Notes on a Helical Minibinder for a Peroxiredoxin

Near the C-terminal end of the target, a lysine puts a positive charge at the edge of a largely greasy surface. That surface belongs to a peroxiredoxin from Mucilaginibacter conchicola, a member of a family of enzymes that break down peroxides. The binder is a minibinder of 66 residues whose two helices both lie against the site.

Target sequence: MHNLNIINQIAESPVTNLELLCSGSAELRGEKEWRIRSTSGSPLFFVSDNFLEADVANPLQLIAAAWSASFISAVQIYCDYYRIGLPTPAAADAEIDLIMHYTGLRMAARLNVILQGISFEEANALVISAQHTCAYSKMLQKNIDVDINVVI
Starting binder sequence: DPAIRAQLLVEARRVFGVFSEAFELLLKSFARRSASEEERKKEIEELKKLQTSMQKDFEEIIEELE

Backbone model:
């Protein structure tokens, strides 16, 4: 009962013919900190006791956090390679959706890469380089719907 | 560049460990989900297939980097 109500609240998407089962997002700010946030309130699924705060954490939030961390690491490596200084640390907002589709269960992912204080051309070059070389992102792109955007 | 590739490889393996643990938690969560037994079984089967495909693709990608 509770899980179904929360799923319906989370699934306020305008997309027809789809049922959102759950969603998880993460905000990466700074080099070493993640913030994990439920997209529509408390998580539907309490993960096992073998994980940090797992009793309230949505596993999709952890997957989103891992992806954002991997991608930002790739971006920072290319900052060094291209000699691009970032006045504000690179940040990312990641979201993973698990959707019941009439063709079966689907997973979709969206990443907004936040690169303030540089030109769009520099930011785009970093994101393209990271997108083509980040193994985590390449794995996701082969298996699920992935959308990666740059925000300056 | 071999230095960039080496750095990307190390980071990829570390983060994939986190992904693997999180995916296992996702499977456990769906096993306890408030849904019919038939829905849970189908959902878990599909998630396991996705997990297997992702693991295989990740390993292939890593082999290309090495």
């Amino acid at each position: 009962m509770h899980n179904l109500n929360i799923i319906n609240q989370i699934a306020e998407s305008p997309v027809t013919n789809l049922e959102l089962l759950c969603s998880g997002s993460a905000e990466l700010r700074g080099e070493k900190e993640w913030r994990i946030r439920s997209t529509s309130g408390s998580p539907l699924f309490f993960v096992s006791d073998n994980f940090l705060e797992a009793d309230v954490a949505n596993p999709l939030q952890l997957i989103a956090a891992a992806w954002s961390a991997s991608f930002i690491s790739a971006v920072q490596i290319y900052c060094d390679y291209y000699r691009i200084g970032l006045p504000t640390p690179a940040a990312a907002d990641a979201e993973i959706d698990l959707i019941m589709h009439y063709t079966g269960l689907r997973m979709a992912a969206r990443l907004n890469v936040i690169l303030q204080g540089i030109s769009f051309e520099e930011a785009n070059a970093l994101v393209i380089s990271a997108q083509h070389t980040c193994a985590y992102s390449k794995m996701l792109q082969k298996n699920i719907d992935v959308d990666i955007n740059v925000v300056i | 560049d071999p230095a960039i590739r080496a750095q990307l490889l190390v980071e990829a393996r570390r983060v994939f460990g986190v992904f693997s643990e999180a995916f296992e938690l996702l499977l456990k969560s769906f096993a306890r989900r408030s849904a019919s037994e038939e829905e849970r079984k189908k959902e878990i089967e599909e998630l396991k297939k996705l997990q297997t495909s992702m693991q295989k693709d990740f390993e292939e990608i890593i082999e290309e980097l090495e």

The lysine is K142. In the starting design the binder's D57 formed a salt bridge with it and a hydrogen bond with the target's N143 beside it. The rest of the site was mostly nonpolar. Helix 1 of the binder ran along target residues such as P59, L62, I63, A66, A74, I77 and Y78, while helix 2 covered L98, L105, M107, A135 and M139. F19 of helix 1 and F58 of helix 2 both reached M139.

Structures and effects on binding alike came from a structure prediction model and its scoring of the interface; nothing here was measured. Each variant below was compared with the parent, meaning the best design up to that point, and replaced it only where the text says so.

1. The first substitution was L8K, in helix 1. Predicted affinity for the target after L8K was greatly reduced, and the parent stayed as it was. L8 had sat against the target's A74, I77 and T133, whereas K8 made no lasting contact with the target. Nearby, the binder's I4 lost I77 and Y81, and Q7 lost I77. The likely reason is that a charged side chain gained nothing from a nonpolar patch that offered it no partner.

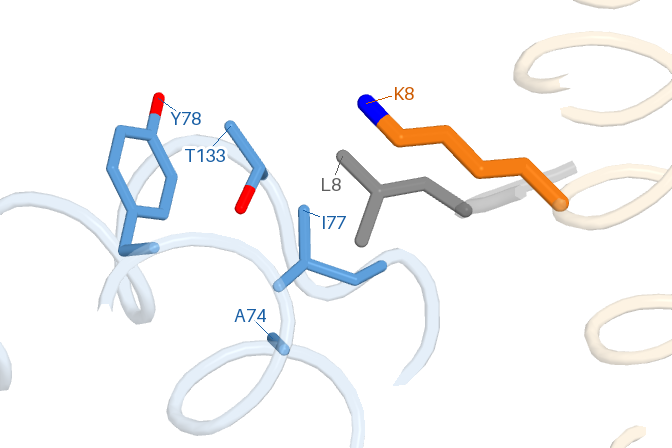
Close-up of L8K, with the old side chain in gray, the new one in orange and the target's residues, including A74, I77 and T133, in blue. In every panel, a dashed line is a polar contact in that particular model; the text counts only contacts that most of the models share.

2. The next substitution was L25M, further along helix 1. For the L25M variant, the predicted binding affinity held steady, so the parent was kept. L25 had rested on the target's P59; M25 kept that contact and added L62. Both side chains are nonpolar and similar in size, which may be why the exchange made so little difference.

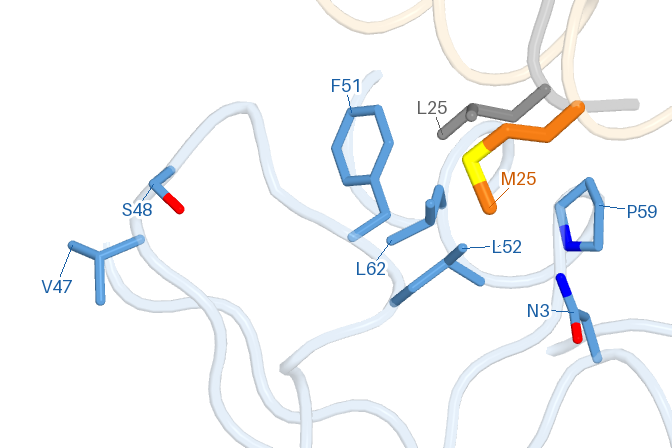
Close-up of L25M, with the target's P59 and L62 among the residues drawn.

3. E39K reversed a charge in helix 2. The E39K variant was predicted to keep roughly the affinity of the parent, which was not replaced. E39 had no lasting contact with the target, while K39 formed a salt bridge with the target's E19. Opposite charges attract, but this new pair brought no clear predicted gain, perhaps because a salt bridge exposed to water often adds little.

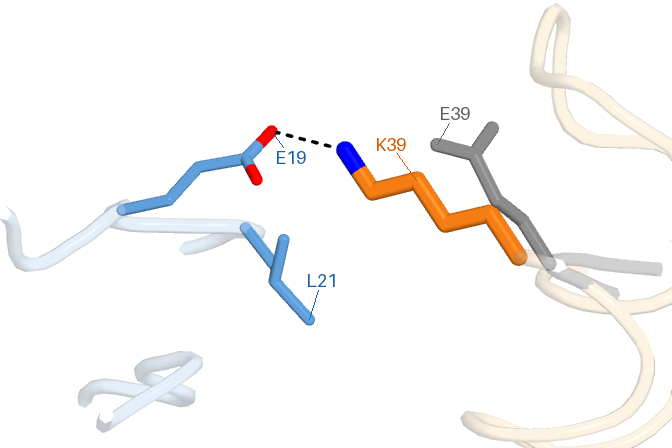
Close-up of E39K, with the target's E19 and L21 drawn.

4. E11V changed a charged residue in the middle of helix 1 to a small nonpolar one. Predicted affinity for the target after E11V was improved, and this variant became the new parent. E11 had made a hydrogen bond to the target's S73 and also lain against it. V11 gave up the hydrogen bond and kept the packing. A plausible inference is that burying a charge there had cost more than its hydrogen bond returned.

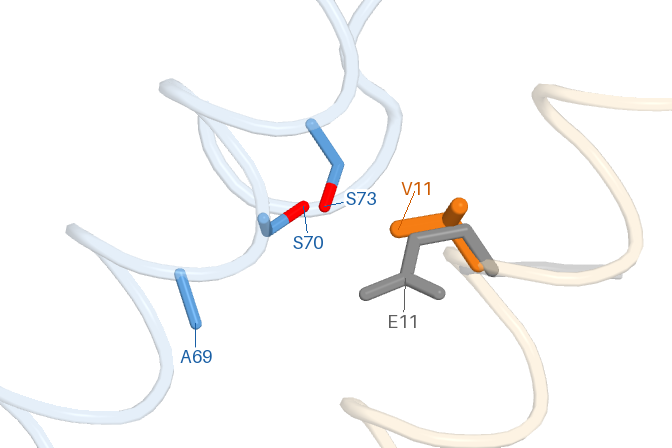
Close-up of E11V, with the target's A69, S70 and S73 drawn.

5. E39K was then tried again, this time on the parent carrying V11. For the E39K variant, the predicted binding affinity again held about steady, and the parent stayed. As before, E39 had no lasting partner on the target and K39 formed a salt bridge with the target's E19. The change at position 11 did not alter the verdict: the added charge pair was tolerated, with no clear benefit.

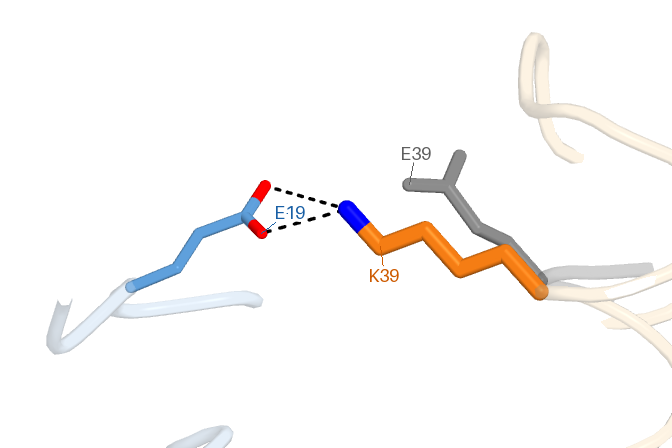
Close-up of E39K on the parent carrying V11, with the target's E19 drawn.

6. F19A cut a large aromatic side chain in helix 1 down to a methyl group. The F19A variant was predicted to keep about the same affinity as the parent, and it was not carried forward. F19 had touched the target's I63, Y136 and M139; A19 kept only Y136. The binder's F16 picked up a contact with Y136, while V18 lost A66. The gain at F16 may have offset part of the loss, but the contacts do not settle the matter.

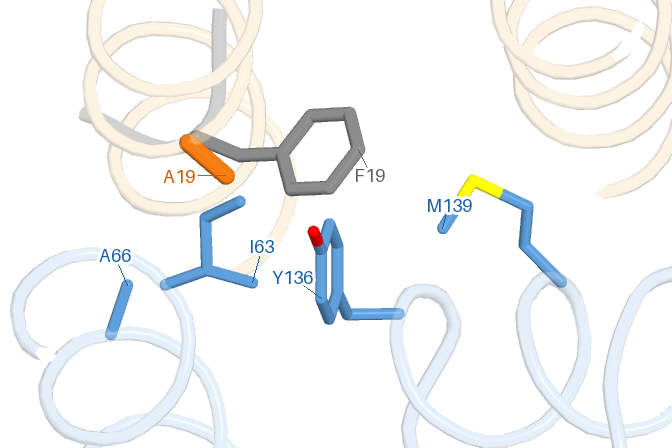
Close-up of F19A, with the target's I63, A66, Y136 and M139 drawn.

7. F19R placed a long, charged side chain at the same position. Predicted affinity for the target after F19R was greatly reduced, and the parent was retained. In place of F19's contacts with the target's I63, Y136 and M139, the model could not place R19 reliably, so no new contacts can be read from it. A positive charge is probably a poor match for such largely nonpolar surroundings.

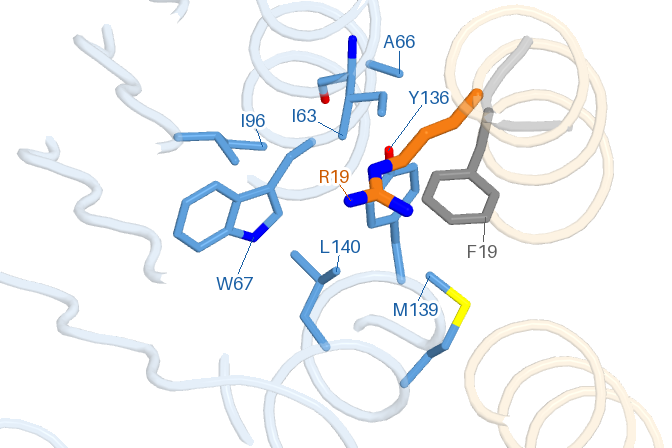
Close-up of F19R, laid onto the parent's pose, with target residues including I63, Y136 and M139 drawn.

8. L47V shortened a nonpolar side chain in helix 2. For the L47V variant, the predicted binding affinity declined sharply, leaving the parent in place. L47 had packed against the target's L98 and L105, but V47 made only slight contact with L105. Elsewhere the binder's F23 gained I63, and its E64 formed a salt bridge with the target's K138. Neither made up for the change, which suggests that valine was too small to fill the space leucine had occupied.

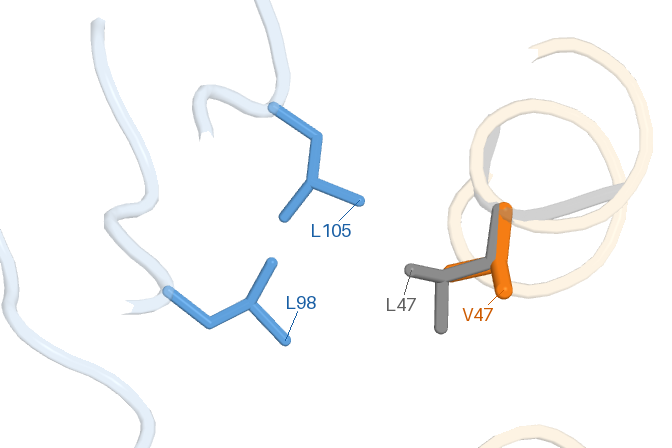
Close-up of L47V, with the target's L98 and L105 drawn.

9. F19M returned to position 19 with a flexible nonpolar side chain. The F19M variant was predicted to lose affinity for the target, and the parent was kept. M19 touched the same three target residues as F19 had: I63, Y136 and M139. The list of contacts therefore does not explain the decline. It is a useful reminder that keeping the same neighbors does not guarantee an equally good fit.

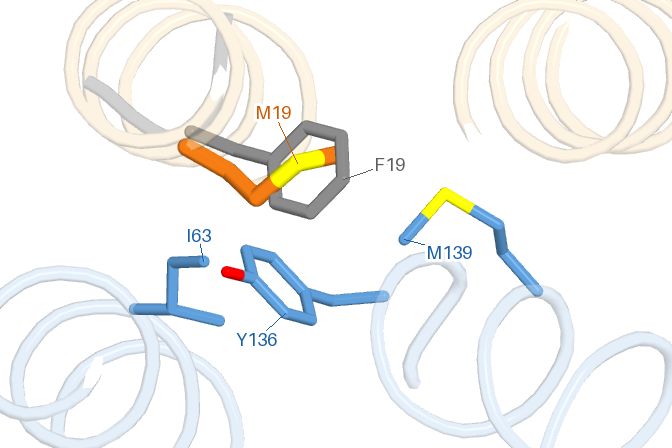
Close-up of F19M, with the old binder laid onto the new pose and the target's I63, Y136 and M139 drawn.

10. D57E lengthened an acidic side chain in helix 2 without changing its charge. Predicted affinity for the target after D57E was greatly reduced, and the parent stayed. In that parent, D57 packed against the target's K142 and held a hydrogen bond to N143. E57 formed a salt bridge with K142 and also touched M139, but the hydrogen bond to N143 was gone. The longer side chain apparently suited this spot less well, even with its charge satisfied.

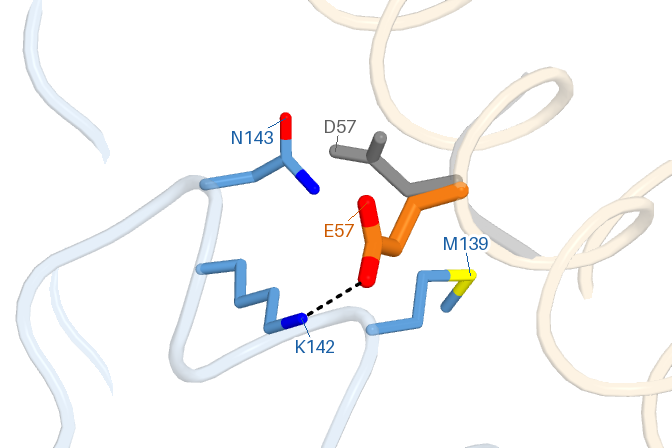
Close-up of D57E, with the target's M139, K142 and N143 drawn.

11. F16W exchanged one aromatic side chain in helix 1 for a larger one. For the F16W variant, the predicted binding affinity was about level with the parent's, so the parent remained. F16 had packed against the target's M139, while W16 only grazed it. The extra aromatic surface did not become extra contact, which may be why it brought no gain.

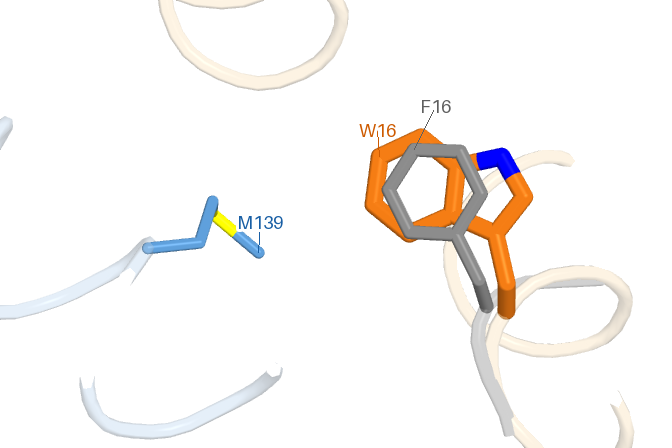
Close-up of F16W, with the old binder laid onto the new pose and the target's M139 drawn.

12. A12L enlarged a small residue in helix 1. The A12L variant was predicted to lose a great deal of affinity for the target, and the parent was kept. A12 had only brushed the target's A135; L12 packed against both C134 and A135. More contact came with a much poorer prediction, so the likeliest reading is that the added bulk crowded a tight part of the interface.

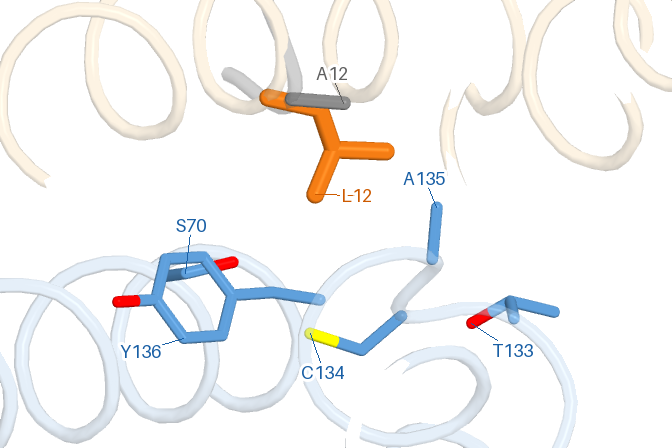
Close-up of A12L, with target residues including C134 and A135 drawn.

13. L8F returned to position 8 with an aromatic side chain. Predicted affinity for the target after L8F was essentially unchanged, and the parent stayed. L8 had rested on the target's A74 and I77 in that parent. F8 kept both and added Y78 and T133, while the binder's I4 lost Y78. The larger nonpolar side chain was evidently accommodated, with no clear net benefit.

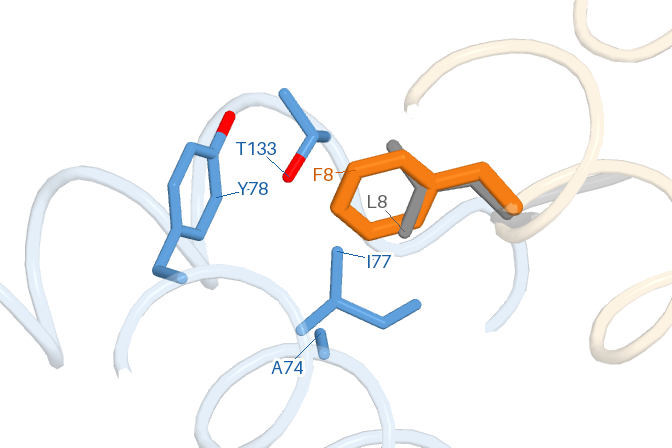
Close-up of L8F, with the target's A74, I77, Y78 and T133 drawn.

14. L8H put a polar aromatic ring at the same position. For the L8H variant, the predicted binding affinity held about steady, and the parent was not replaced. H8 kept L8's contacts with the target's A74 and I77 and added T133, while I4 again lost Y78. Unlike lysine, histidine is often uncharged near neutral pH, which may help explain why it was tolerated here.

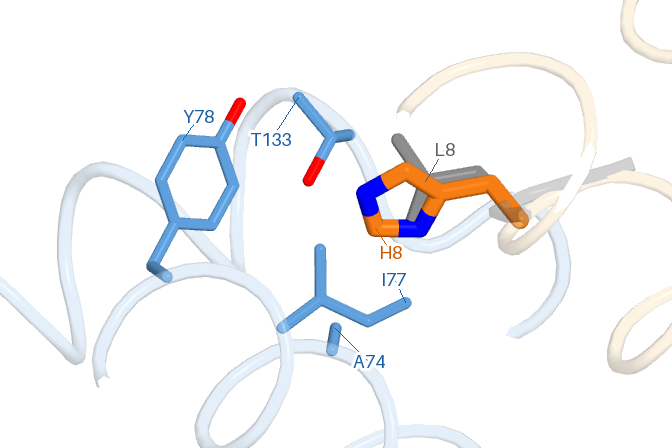
Close-up of L8H, with the target's A74, I77, Y78 and T133 drawn.

15. A22W replaced a small residue of helix 1 with the largest natural side chain. The A22W variant was predicted to lose affinity for the target, so the parent was retained. W22 kept A22's contacts with the target's L62 and I63 and added A66. The binder's S29 gained P59 and F58 gained Y136, but F16 lost M139 and V18 lost A66. The bulk of tryptophan probably disturbed neighboring packing.

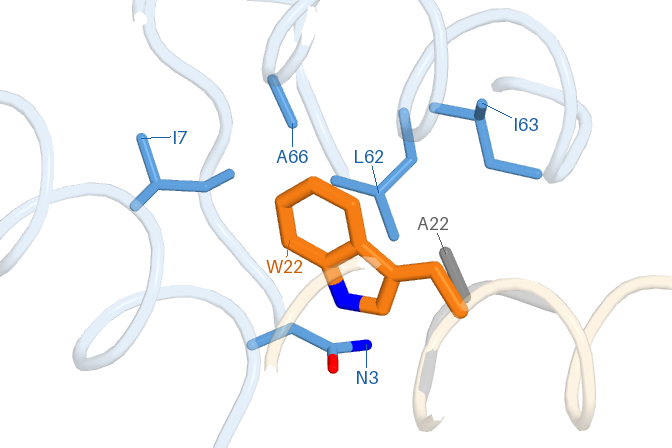
Close-up of A22W, with the old binder laid onto the new pose and target residues including L62, I63 and A66 drawn.

16. L47K put a charge at position 47. Predicted affinity for the target after L47K was greatly reduced, and the parent stayed. L47 had packed against the target's L98 and L105, but the model gave no trustworthy placement for K47. Taken with L47V, the result suggests that this position needs a side chain both nonpolar and large enough.

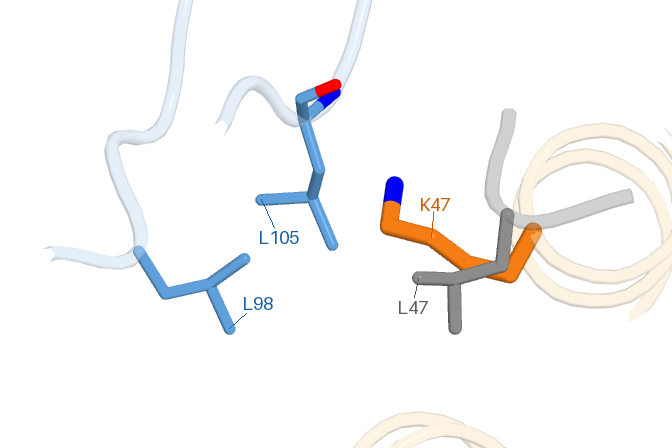
Close-up of L47K, with the target's L98 and L105 drawn.

17. F58K replaced an aromatic residue of helix 2 with a charged one. For the F58K variant, the predicted binding affinity declined sharply, and the parent was kept. F58 had packed against the target's A135 and M139; K58 had no lasting contact with the target, and the whole binder shifted in its modelled pose. Contacts were also lost from F30 to L21, L47 to L98 and L50 to N143. A charge was probably unwelcome at this nonpolar contact.

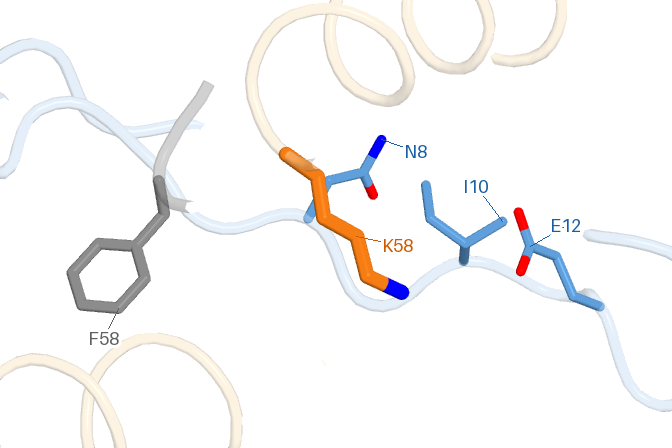
Close-up of F58K, with the old binder laid onto the new pose and the target's N8, I10 and E12 drawn.

18. F19L put a branched nonpolar side chain at position 19. The F19L variant was predicted to gain affinity for the target, and it became the new parent. L19 kept F19's contact with the target's M139 but gave up I63 and Y136. Around it, the binder's V18 gained L62, A22 gained P59 and F58 gained Y136, while F16 lost M139 and L50 lost N143. Leucine's smaller size may have let its neighbors settle better, though the mixed contacts do not prove it.

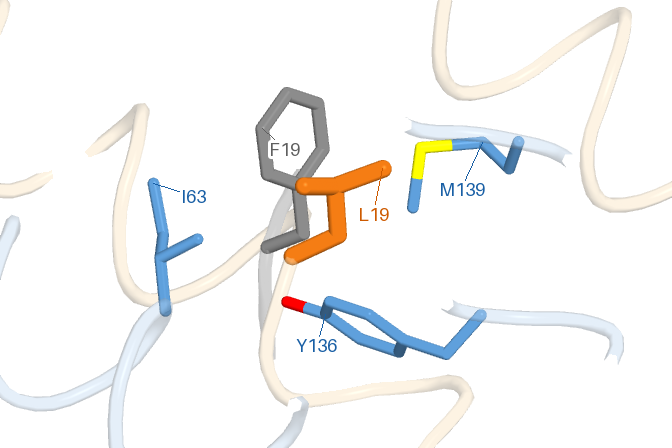
Close-up of F19L, with the target's I63, Y136 and M139 drawn.

19. F58M, on the parent carrying V11 and L19, exchanged an aromatic side chain for a flexible one. Predicted affinity for the target after F58M was greatly reduced, and the parent stayed. F58 had packed against the target's A135, Y136 and M139, whereas M58 made only slight contact with M139. F16 gained all three of those residues, but I4 lost Y78, and L8 lost A74 and I77. With F58K also much worse, an aromatic ring appears to matter here.

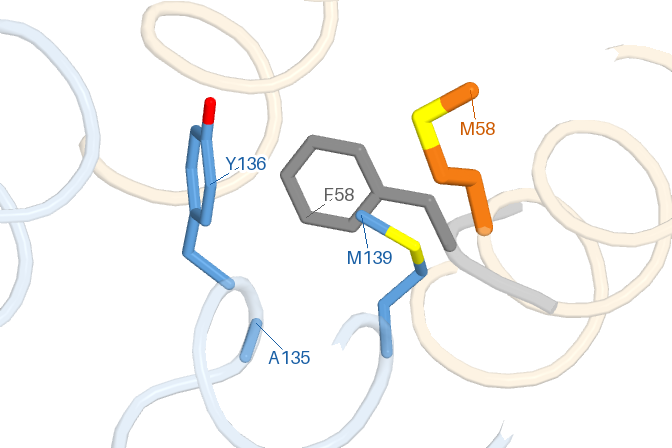
Close-up of F58M, with the target's A135, Y136 and M139 drawn.

The best design overall was therefore the starting binder with two substitutions, E11V and F19L, each of which improved the prediction when it was added.

Final binder sequence: DPAIRAQLLVVARRVFGVLSEAFELLLKSFARRSASEEERKKEIEELKKLQTSMQKDFEEIIEELE

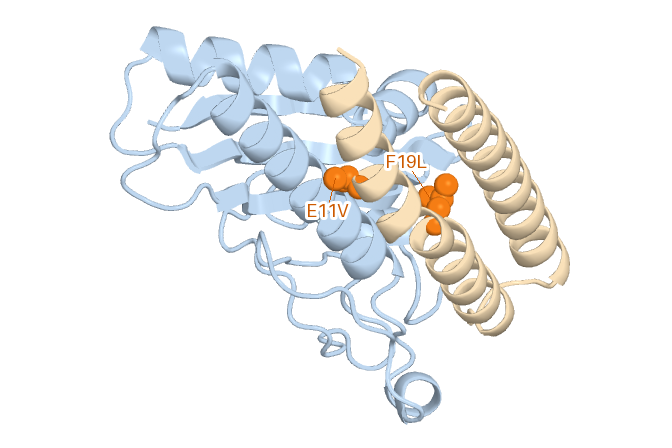
The whole final complex, with the target in pale blue, the binder in pale orange and the side chains that differ from the start as orange spheres.

What does this target want from a binder? The predictions favor a nonpolar surface that fits closely, with a few well-placed polar contacts at its edge. Positions 47 and 58 were the most demanding of the nonpolar ones. Position 47 called for leucine against the target's L98 and L105, since valine and lysine both fared much worse. Position 58 called for phenylalanine against A135, Y136 and M139, since neither methionine nor lysine could stand in for it.

Helix 1 was more forgiving in places. Position 8, facing A74 and I77, accepted leucine, phenylalanine or histidine but not lysine. Position 11, beside S73, favored valine over glutamate. Position 19 favored leucine; phenylalanine and alanine ranked about level behind it, methionine was worse and arginine much worse. Positions 12 and 22 were best left as alanine, given how leucine and tryptophan fared there.

At the polar edge, aspartate at position 57 suited K142 and N143 better than glutamate, so the right charge alone was not enough. The predictions advise against placing lysine or arginine on the greasy surface, adding bulk where the fit is already close, or expecting a new salt bridge at the rim, such as K39 with the target's E19, to help much. They also warn against judging a substitution by its number of contacts: A12L gained contacts and fared far worse, while F19L lost some of its own and fared better.